Antibody Fv changes against a response regulator receiver

The target was a response regulator receiver from Thermodesulfobacteriota.

Target sequence: MNKSIRVLVVDDEDRFRENIVRILNDCGLEAEGAEDGEQALNLVKEYEFDVILLDMKMPGLSGEGTLRSMRSTGIDAEVVVLTGHASVSGALSMMELGAFDYLLKPASVSEMLRKVKLAGEKKRQRNKRSASRNMKSDMD

Starting Fv, numbered sequentially along each chain: VH: QVQLVQSGSELKKPGASVKVSCKASEYTFTFFLINWVKQAPGQGFEWMGWILLGDDMQTYAQGFTGRFVFSLDTSVSTAYLQISSLKAEDTATYYCANFEVGAFAYWGQGTTVTVSS VL: DVVMTQTPPSLPVNPGEPASISCRSSQSRPFKPRYNRLHWYLQKPGQSPQLLIYKVSKRFSGVPDRFSGSGSGTDFTLKISWVEAEDVGVYFCSQDGKSPYTFGGGTKLEIK

A model of the two together, with the target as the first chain:
Amino acid sequence: MNKSIRVLVVDDEDRFRENIVRILNDCGLEAEGAEDGEQALNLVKEYEFDVILLDMKMPGLSGEGTLRSMRSTGIDAEVVVLTGHASVSGALSMMELGAFDYLLKPASVSEMLRKVKLAGEKKRQRNKRSASRNMKSDMD
Amino acid sequence: QVQLVQSGSELKKPGASVKVSCKASEYTFTFFLINWVKQAPGQGFEWMGWILLGDDMQTYAQGFTGRFVFSLDTSVSTAYLQISSLKAEDTATYYCANFEVGAFAYWGQGTTVTVSS
Amino acid sequence: DVVMTQTPPSLPVNPGEPASISCRSSQSRPFKPRYNRLHWYLQKPGQSPQLLIYKVSKRFSGVPDRFSGSGSGTDFTLKISWVEAEDVGVYFCSQDGKSPYTFGGGTKLEIK
Repeated sequence: MNKSIRVLVVDDEDRFRENIVRILNDCGLEAEGAEDGEQALNLVKEYEFDVILLDMKMPGLSGEGTLRSMRSTGIDAEVVVLTGHASVSGALSMMELGAFDYLLKPASVSEMLRKVKLAGEKKRQRNKRSASRNMKSDMD
Repeated sequence: QVQLVQSGSELKKPGASVKVSCKASEYTFTFFLINWVKQAPGQGFEWMGWILLGDDMQTYAQGFTGRFVFSLDTSVSTAYLQISSLKAEDTATYYCANFEVGAFAYWGQGTTVTVSS
Repeated sequence: DVVMTQTPPSLPVNPGEPASISCRSSQSRPFKPRYNRLHWYLQKPGQSPQLLIYKVSKRFSGVPDRFSGSGSGTDFTLKISWVEAEDVGVYFCSQDGKSPYTFGGGTKLEIK
């Protein structure tokens, strides 16, 4: 059986966040929610995630601020940005920061699942390459 | 605020069918799940599964994958539970429920189905 | 399936006294960020269930602060610091972290 992709859903809208977590878990992924960027940063320190669904606009620490903080501390989970229609240029800016892709709200469940699975596959392929390099380096 | 209003209680004979409705008052379709939960008389609860309002995606708990069918009519924001080939053990109160804060925060009033010869 | 075991099945209490209800899950999940998806519901006589406590310890809107939840791993507790007549009913714990979602067998709280 394939390992379940681990997903963190970061969004300040309780109903949206918790229902996505529910759907992802019932579709065979391992999902958990964070209600803001600071909670997300705490969770990624304690647990390894493959994919982060990250809302762009949140009170306090923004989606961009959250992504920058994750990268500065070495967290390399693939990020899928959640954005409203009017914020596509902001989402493209986050793509320049290394986000995997973006989703316009409201997204269909199938589109969200597709992008989350693609992001998770990219993260896991990167982990395999890193493991191979580390073994090669140790031999040197 | 979500209100879930269910159809009235029903008395049925074994072998008949029943269709329970659950109308949601809120029309937000961003991943709005309607869950179905069974409570047999004097018993606890069994989760039956959910249907996603607006996307017709659904899941069933293993004990409810045969005679039990979820459906919806998005034009009236209503989910349905249909039970075919009714048996005595189907006698129960059936609830629809919606998640909020990650738990079943909103429940319909329940629909009692009594299967009696 | 995750089996939820509740004790006691019946709990007669004098008004004004504390009450405590225990819930044990048959397994703790391997991937478990700091949230346990363990909730408490009250079903008053003739009513549908109402949410009291979600995610172990969080009180739902409108629930009096005499209700509290605690626990971790596989062991969870609902406490009522002061029982009132309106608290009569059947209390259920539930988990929805792993499908199928499951409920405890219930604890009937009664006034002596």

All structures and binding effects described here were predicted by computation, not measured.

Step 1 was light-chain K32→P in CDR-L1, where the lysine only grazed target Y47. The result was a predicted gain, and this design became the baseline. The proline lay against Y47 and formed a backbone hydrogen bond with it. Proline restricts backbone motion, so it may have held the loop in a shape that suited the tyrosine.

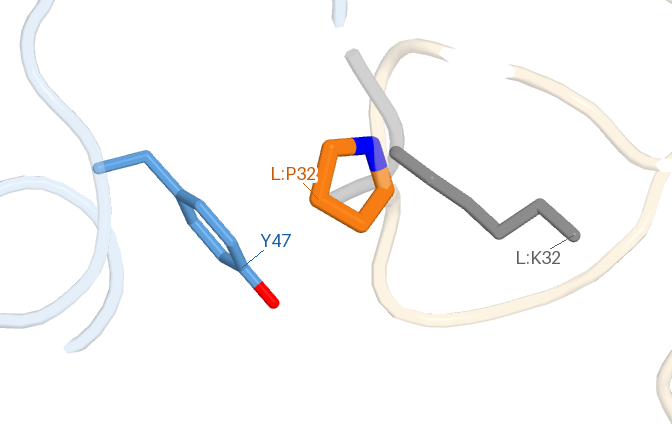
Light-chain K32→P beside target Y47, with the old side chain gray, the new one orange and target residues blue. Only one of the repeated predictions is pictured each time, with dashes for its possible hydrogen bonds; some don't hold up in repeat predictions, and the text doesn't count them.

Step 2 paired heavy-chain F31→Y in CDR-H1 with F99→D in CDR-H3. F31 had sat among the target's hydrophobic F16, I20, I23, V109 and M112, and F99 against target R22. Together they brought a predicted gain and were carried forward. The tyrosine kept most of that hydrophobic contact and added a hydrogen bond to the backbone of target A107, while the aspartate formed a salt bridge with R22. Each supplied a polar partner that phenylalanine could not, and either may have helped.

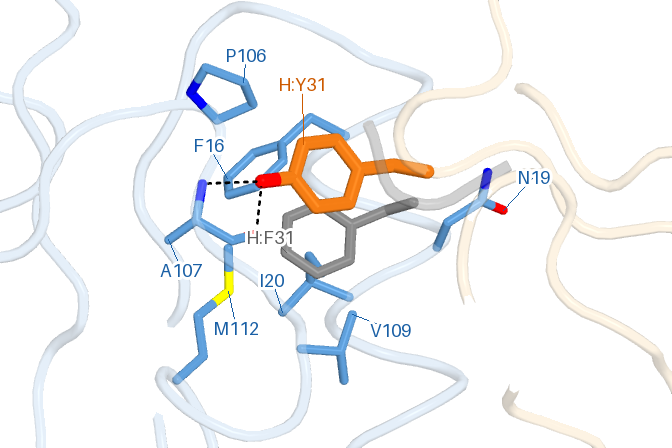
Heavy-chain F31→Y with target F16, I20, A107 and V109.

Step 3 tried light-chain F31→M, replacing a CDR-L1 ring that touched target R6, E30, Y47 and F49. Predicted binding was essentially unchanged, and the baseline stayed. Methionine lost Y47 but kept the rest, suggesting that a flexible hydrophobic chain could stand in for the ring.

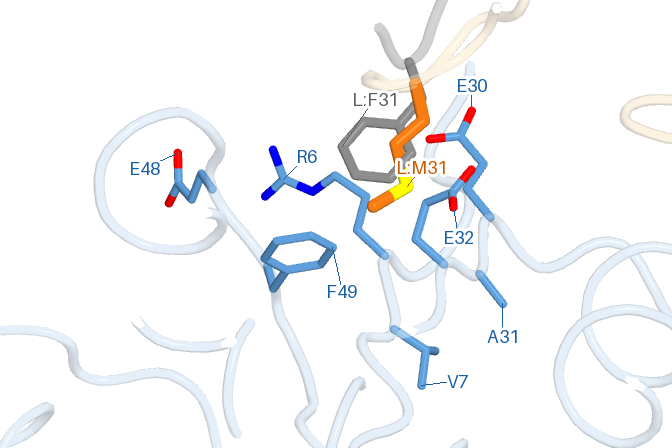
Light-chain F31→M with target R6, E30 and F49.

Step 4 combined heavy-chain F29→Y and M57→F with light-chain N36→Q and Y101→T. F29 and N36 had no stable target contact, M57 in CDR-H2 touched target V109, and Y101 in CDR-L3 hydrogen-bonded to target R22 and D26. A predicted gain made this set the new baseline. Heavy-chain Y29 reached target R15, and F57 spread across target C27, V109 and L113. Light-chain Q36 stayed clear, while T101 kept only the bond to R22. Heavy-chain W47 now met D26, perhaps using room the tyrosine had left. Broader packing may have helped, but no single change could be credited.

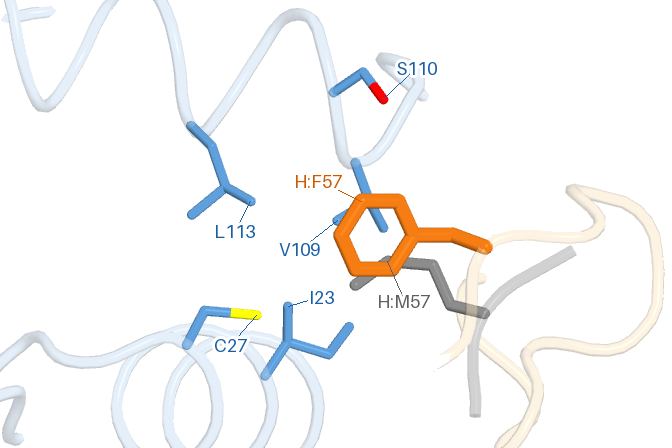
Heavy-chain M57→F with target C27, V109 and L113.

Step 5 made heavy-chain Y29→W and F57→W with light-chain F31→T and R37→P. The heavy-chain rings had rested on target R15 and the patch around V109. Light-chain F31 had covered target R6, E30, Y47 and F49, and R37 had a salt bridge with target E18. The combination gave a predicted loss and was dropped. Both tryptophans kept their predecessors' contacts, but threonine touched only Y47 and proline gave up the salt bridge. That made the light-chain changes the likelier cause.

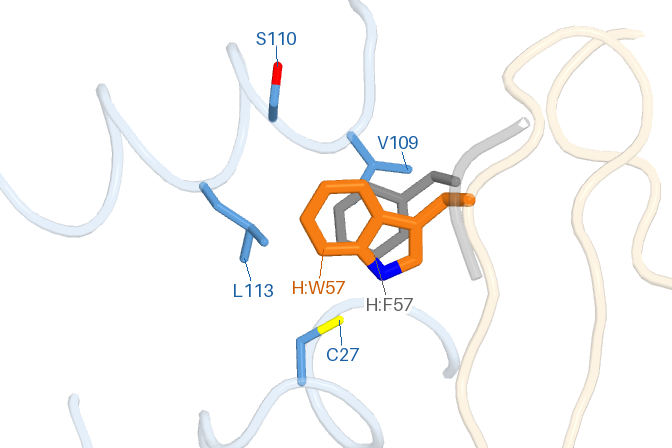
Heavy-chain F57→W with target C27, V109, S110 and L113.

In step 6, light-chain Y35→M replaced a CDR-L1 tyrosine lying against target E32, L43 and Y47. The prediction held level, leaving the baseline in place. Methionine retained E32 and L43, so the ring's contact with Y47 appeared dispensable.

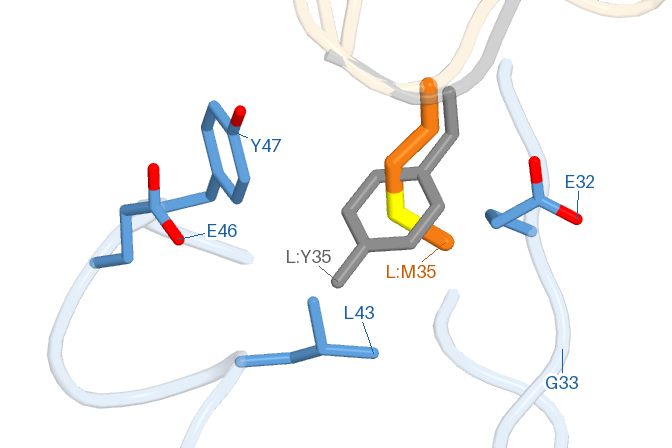
Light-chain Y35→M with target E32, L43 and Y47.

Step 7 was light-chain F31→L, again at the ring spanning target R6, E30, Y47 and F49. There was neither a predicted gain nor a loss, and phenylalanine was kept. Leucine sat against target E32 and Y47 instead, while neighboring loop residues shed some contacts. The loop seemed able to accommodate a sizable aliphatic residue in more than one way.

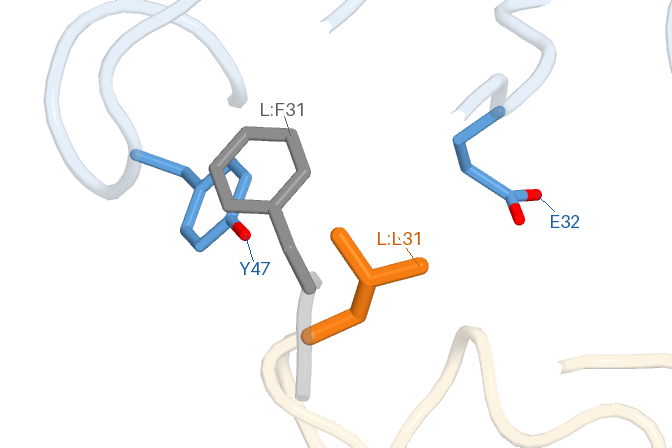
Light-chain F31→L with target E32 and Y47, the old binder overlaid on the new pose.

Step 8 introduced heavy-chain T59→I in CDR-H2, where threonine brushed target D26. This made no appreciable predicted difference and was not adopted. Isoleucine only skimmed target D26 and C27, probably burying too little surface to matter.

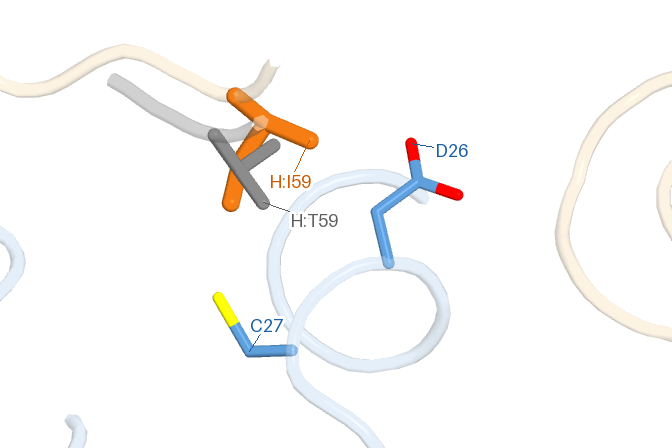
Heavy-chain T59→I near target D26 and C27.

Step 9 joined heavy-chain L33→I and F57→L with light-chain P30→T and K55→I. L33 in CDR-H1 had lain against target R22 and I23, and F57 against target C27, V109 and L113. P30 had grazed target E30, and K55 in CDR-L2 had a salt bridge with target E18. The outcome was a predicted loss, so the baseline stood. Heavy-chain I33 traded R22 for target N19, and L57 kept only V109. Light-chain T30 made no lasting contact, and I55 touched E18 without offering it a charge. The lost salt bridge or the altered packing around R22 could have been responsible.

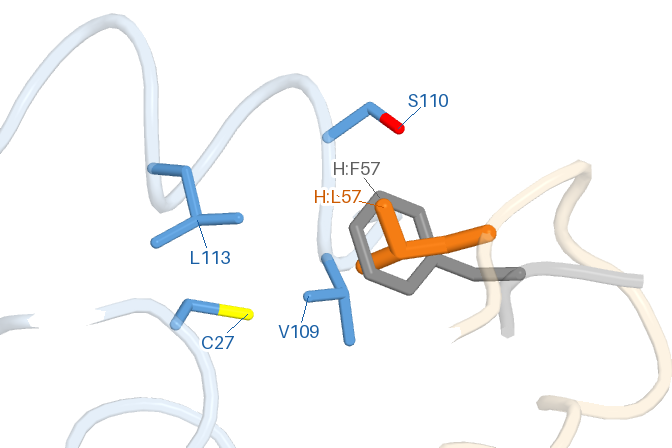
Heavy-chain F57→L with target C27, V109 and L113.

Step 10 made heavy-chain D55→T and G102→Q. D55 in CDR-H2 had touched target S108 and hydrogen-bonded to the backbone of target V109, while G102 in CDR-H3 lay just within reach of target E18. A predicted loss followed, and neither was kept. Threonine lost both contacts, glutamine settled against E18, and light-chain R34 lost its salt bridge with target E46. A carboxylate suits the exposed backbone NH groups at the start of a helix, as at V109, so removing it may have been costly. Crowding from the glutamine was also possible.

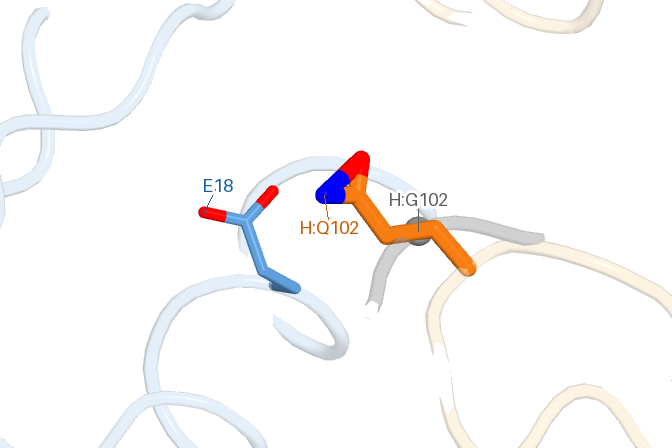
Heavy-chain G102→Q beside target E18.

Step 11 combined heavy-chain L52→I and D55→E with light-chain R29→S and Y35→N. L52 in CDR-H2 had grazed target V109, whose backbone D55 bonded. R29 in CDR-L1 had bonded to target A31 and E32, and Y35 had touched target E32, L43 and Y47. On balance the prediction did not move, and the baseline remained. Heavy-chain I52 fitted against target I23 and V109, and E55 preserved the backbone bond, consistent with a role for the carboxylate. Light-chain S29 and N35 largely let go. Either their old contacts mattered little or better heavy-chain packing offset them.

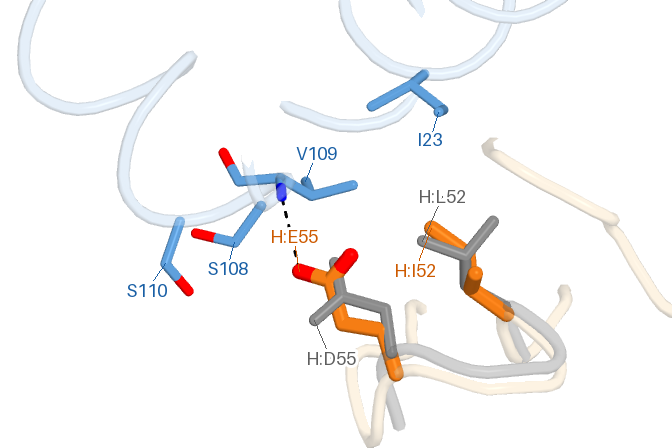
Heavy-chain D55→E and L52→I with target I23, S108 and V109.

Step 12 made heavy-chain T30→S, L33→E and G102→Y with light-chain F31→Y. T30 in CDR-H1 had touched target F16 and P106, L33 target R22 and I23, and G102, faintly, target E18. Light-chain F31 had covered target R6, E30, Y47 and F49. This produced a large predicted loss and was discarded. Heavy-chain S30 lost F16, E33 formed a salt bridge with R22 but left I23, and Y102 reached target R17 and E18. Light-chain Y31 kept only slight contact. A charge placed beside hydrophobic I23 and near heavy-chain D99, or a bulky ring replacing glycine, may have outweighed the new bonds.

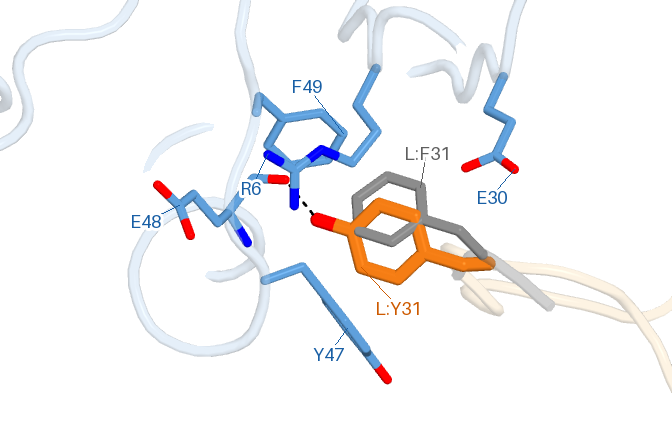
Light-chain F31→Y near target R6, E30, Y47 and F49.

Step 13 tested heavy-chain F57→V alone, at the ring covering target C27, V109 and L113. Predicted binding stayed about the same, and the baseline was retained. Valine touched only V109, so the ring's wider reach appeared unnecessary. This cast doubt on position 57 as the source of either the gain in step 4 or the loss in step 9.

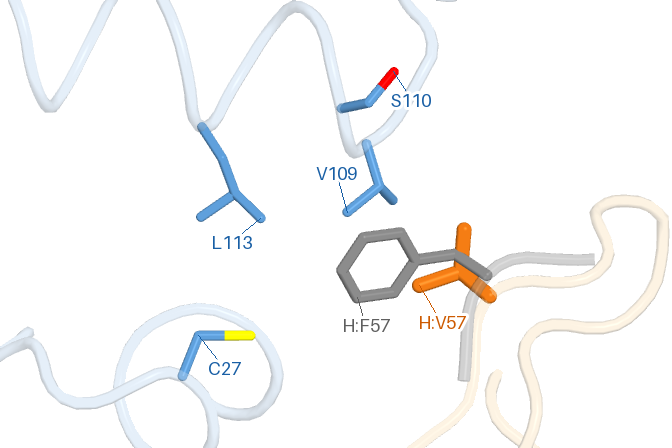
Heavy-chain F57→V with target C27, V109 and L113.

Step 14 was light-chain P30→H in CDR-L1, where proline just reached target E30. With no clear predicted gain or loss, it was set aside. Histidine found no stable partner, and light-chain R34 and Y35 lost contact with target Y47, apparently at little cost.

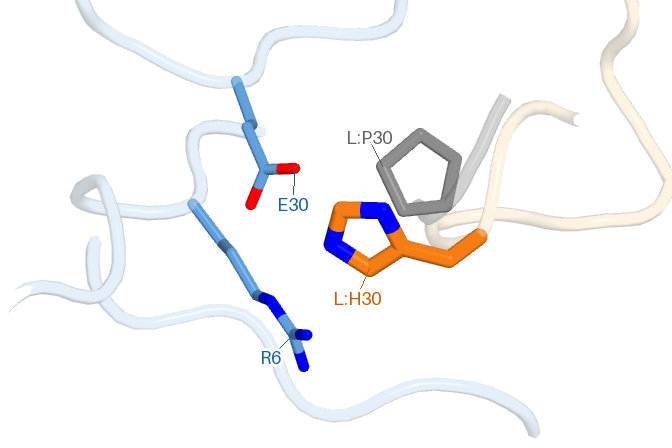
Light-chain P30→H near target R6 and E30.

The best design was the baseline from step 4, a large predicted gain over the start. It carried heavy-chain F29→Y, F31→Y, M57→F and F99→D, and light-chain K32→P, N36→Q and Y101→T.

Final Fv: VH: QVQLVQSGSELKKPGASVKVSCKASEYTYTYFLINWVKQAPGQGFEWMGWILLGDDFQTYAQGFTGRFVFSLDTSVSTAYLQISSLKAEDTATYYCANDEVGAFAYWGQGTTVTVSS VL: DVVMTQTPPSLPVNPGEPASISCRSSQSRPFPPRYQRLHWYLQKPGQSPQLLIYKVSKRFSGVPDRFSGSGSGTDFTLKISWVEAEDVGVYFCSQDGKSPTTFGGGTKLEIK

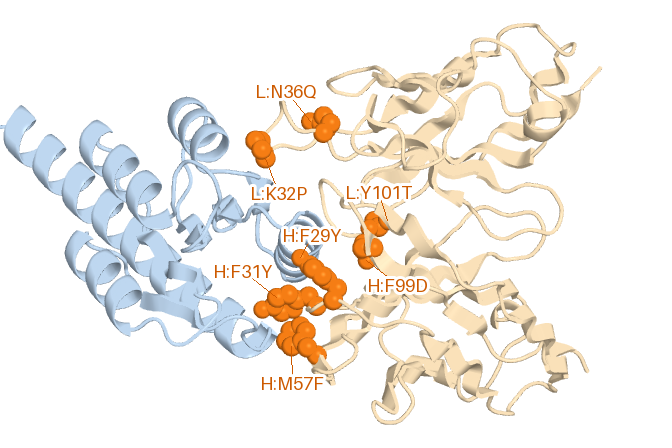
The final complex, with the target pale blue, the binder pale orange and side chains that differ from the start as orange spheres.

Overall, the predictions favored hydrophobic cover for target F16, I20, I23 and V109, with polar partners for the charged residues on the R15–C27 helix. In the heavy chain, that meant tyrosine at 31, leucine at 33, a carboxylate at 55 for the target's V109 backbone, and aspartate at 99 for target R22. In the light chain, it meant proline at 32 against target Y47, a sizable nonpolar residue at 31, and positive charges at 37 and 55 for target E18. Only that proline's benefit was shown in isolation. Heavy-chain 57 and 59 and light-chain 30 and 35 tolerated substitution.

The predictions disfavored designs that removed a salt bridge to target E18, replaced heavy-chain L33, removed the acid at heavy-chain 55, enlarged heavy-chain G102 or put a hydroxyl-bearing residue at light-chain 31. Each of these came with other changes, so its individual cost remained uncertain.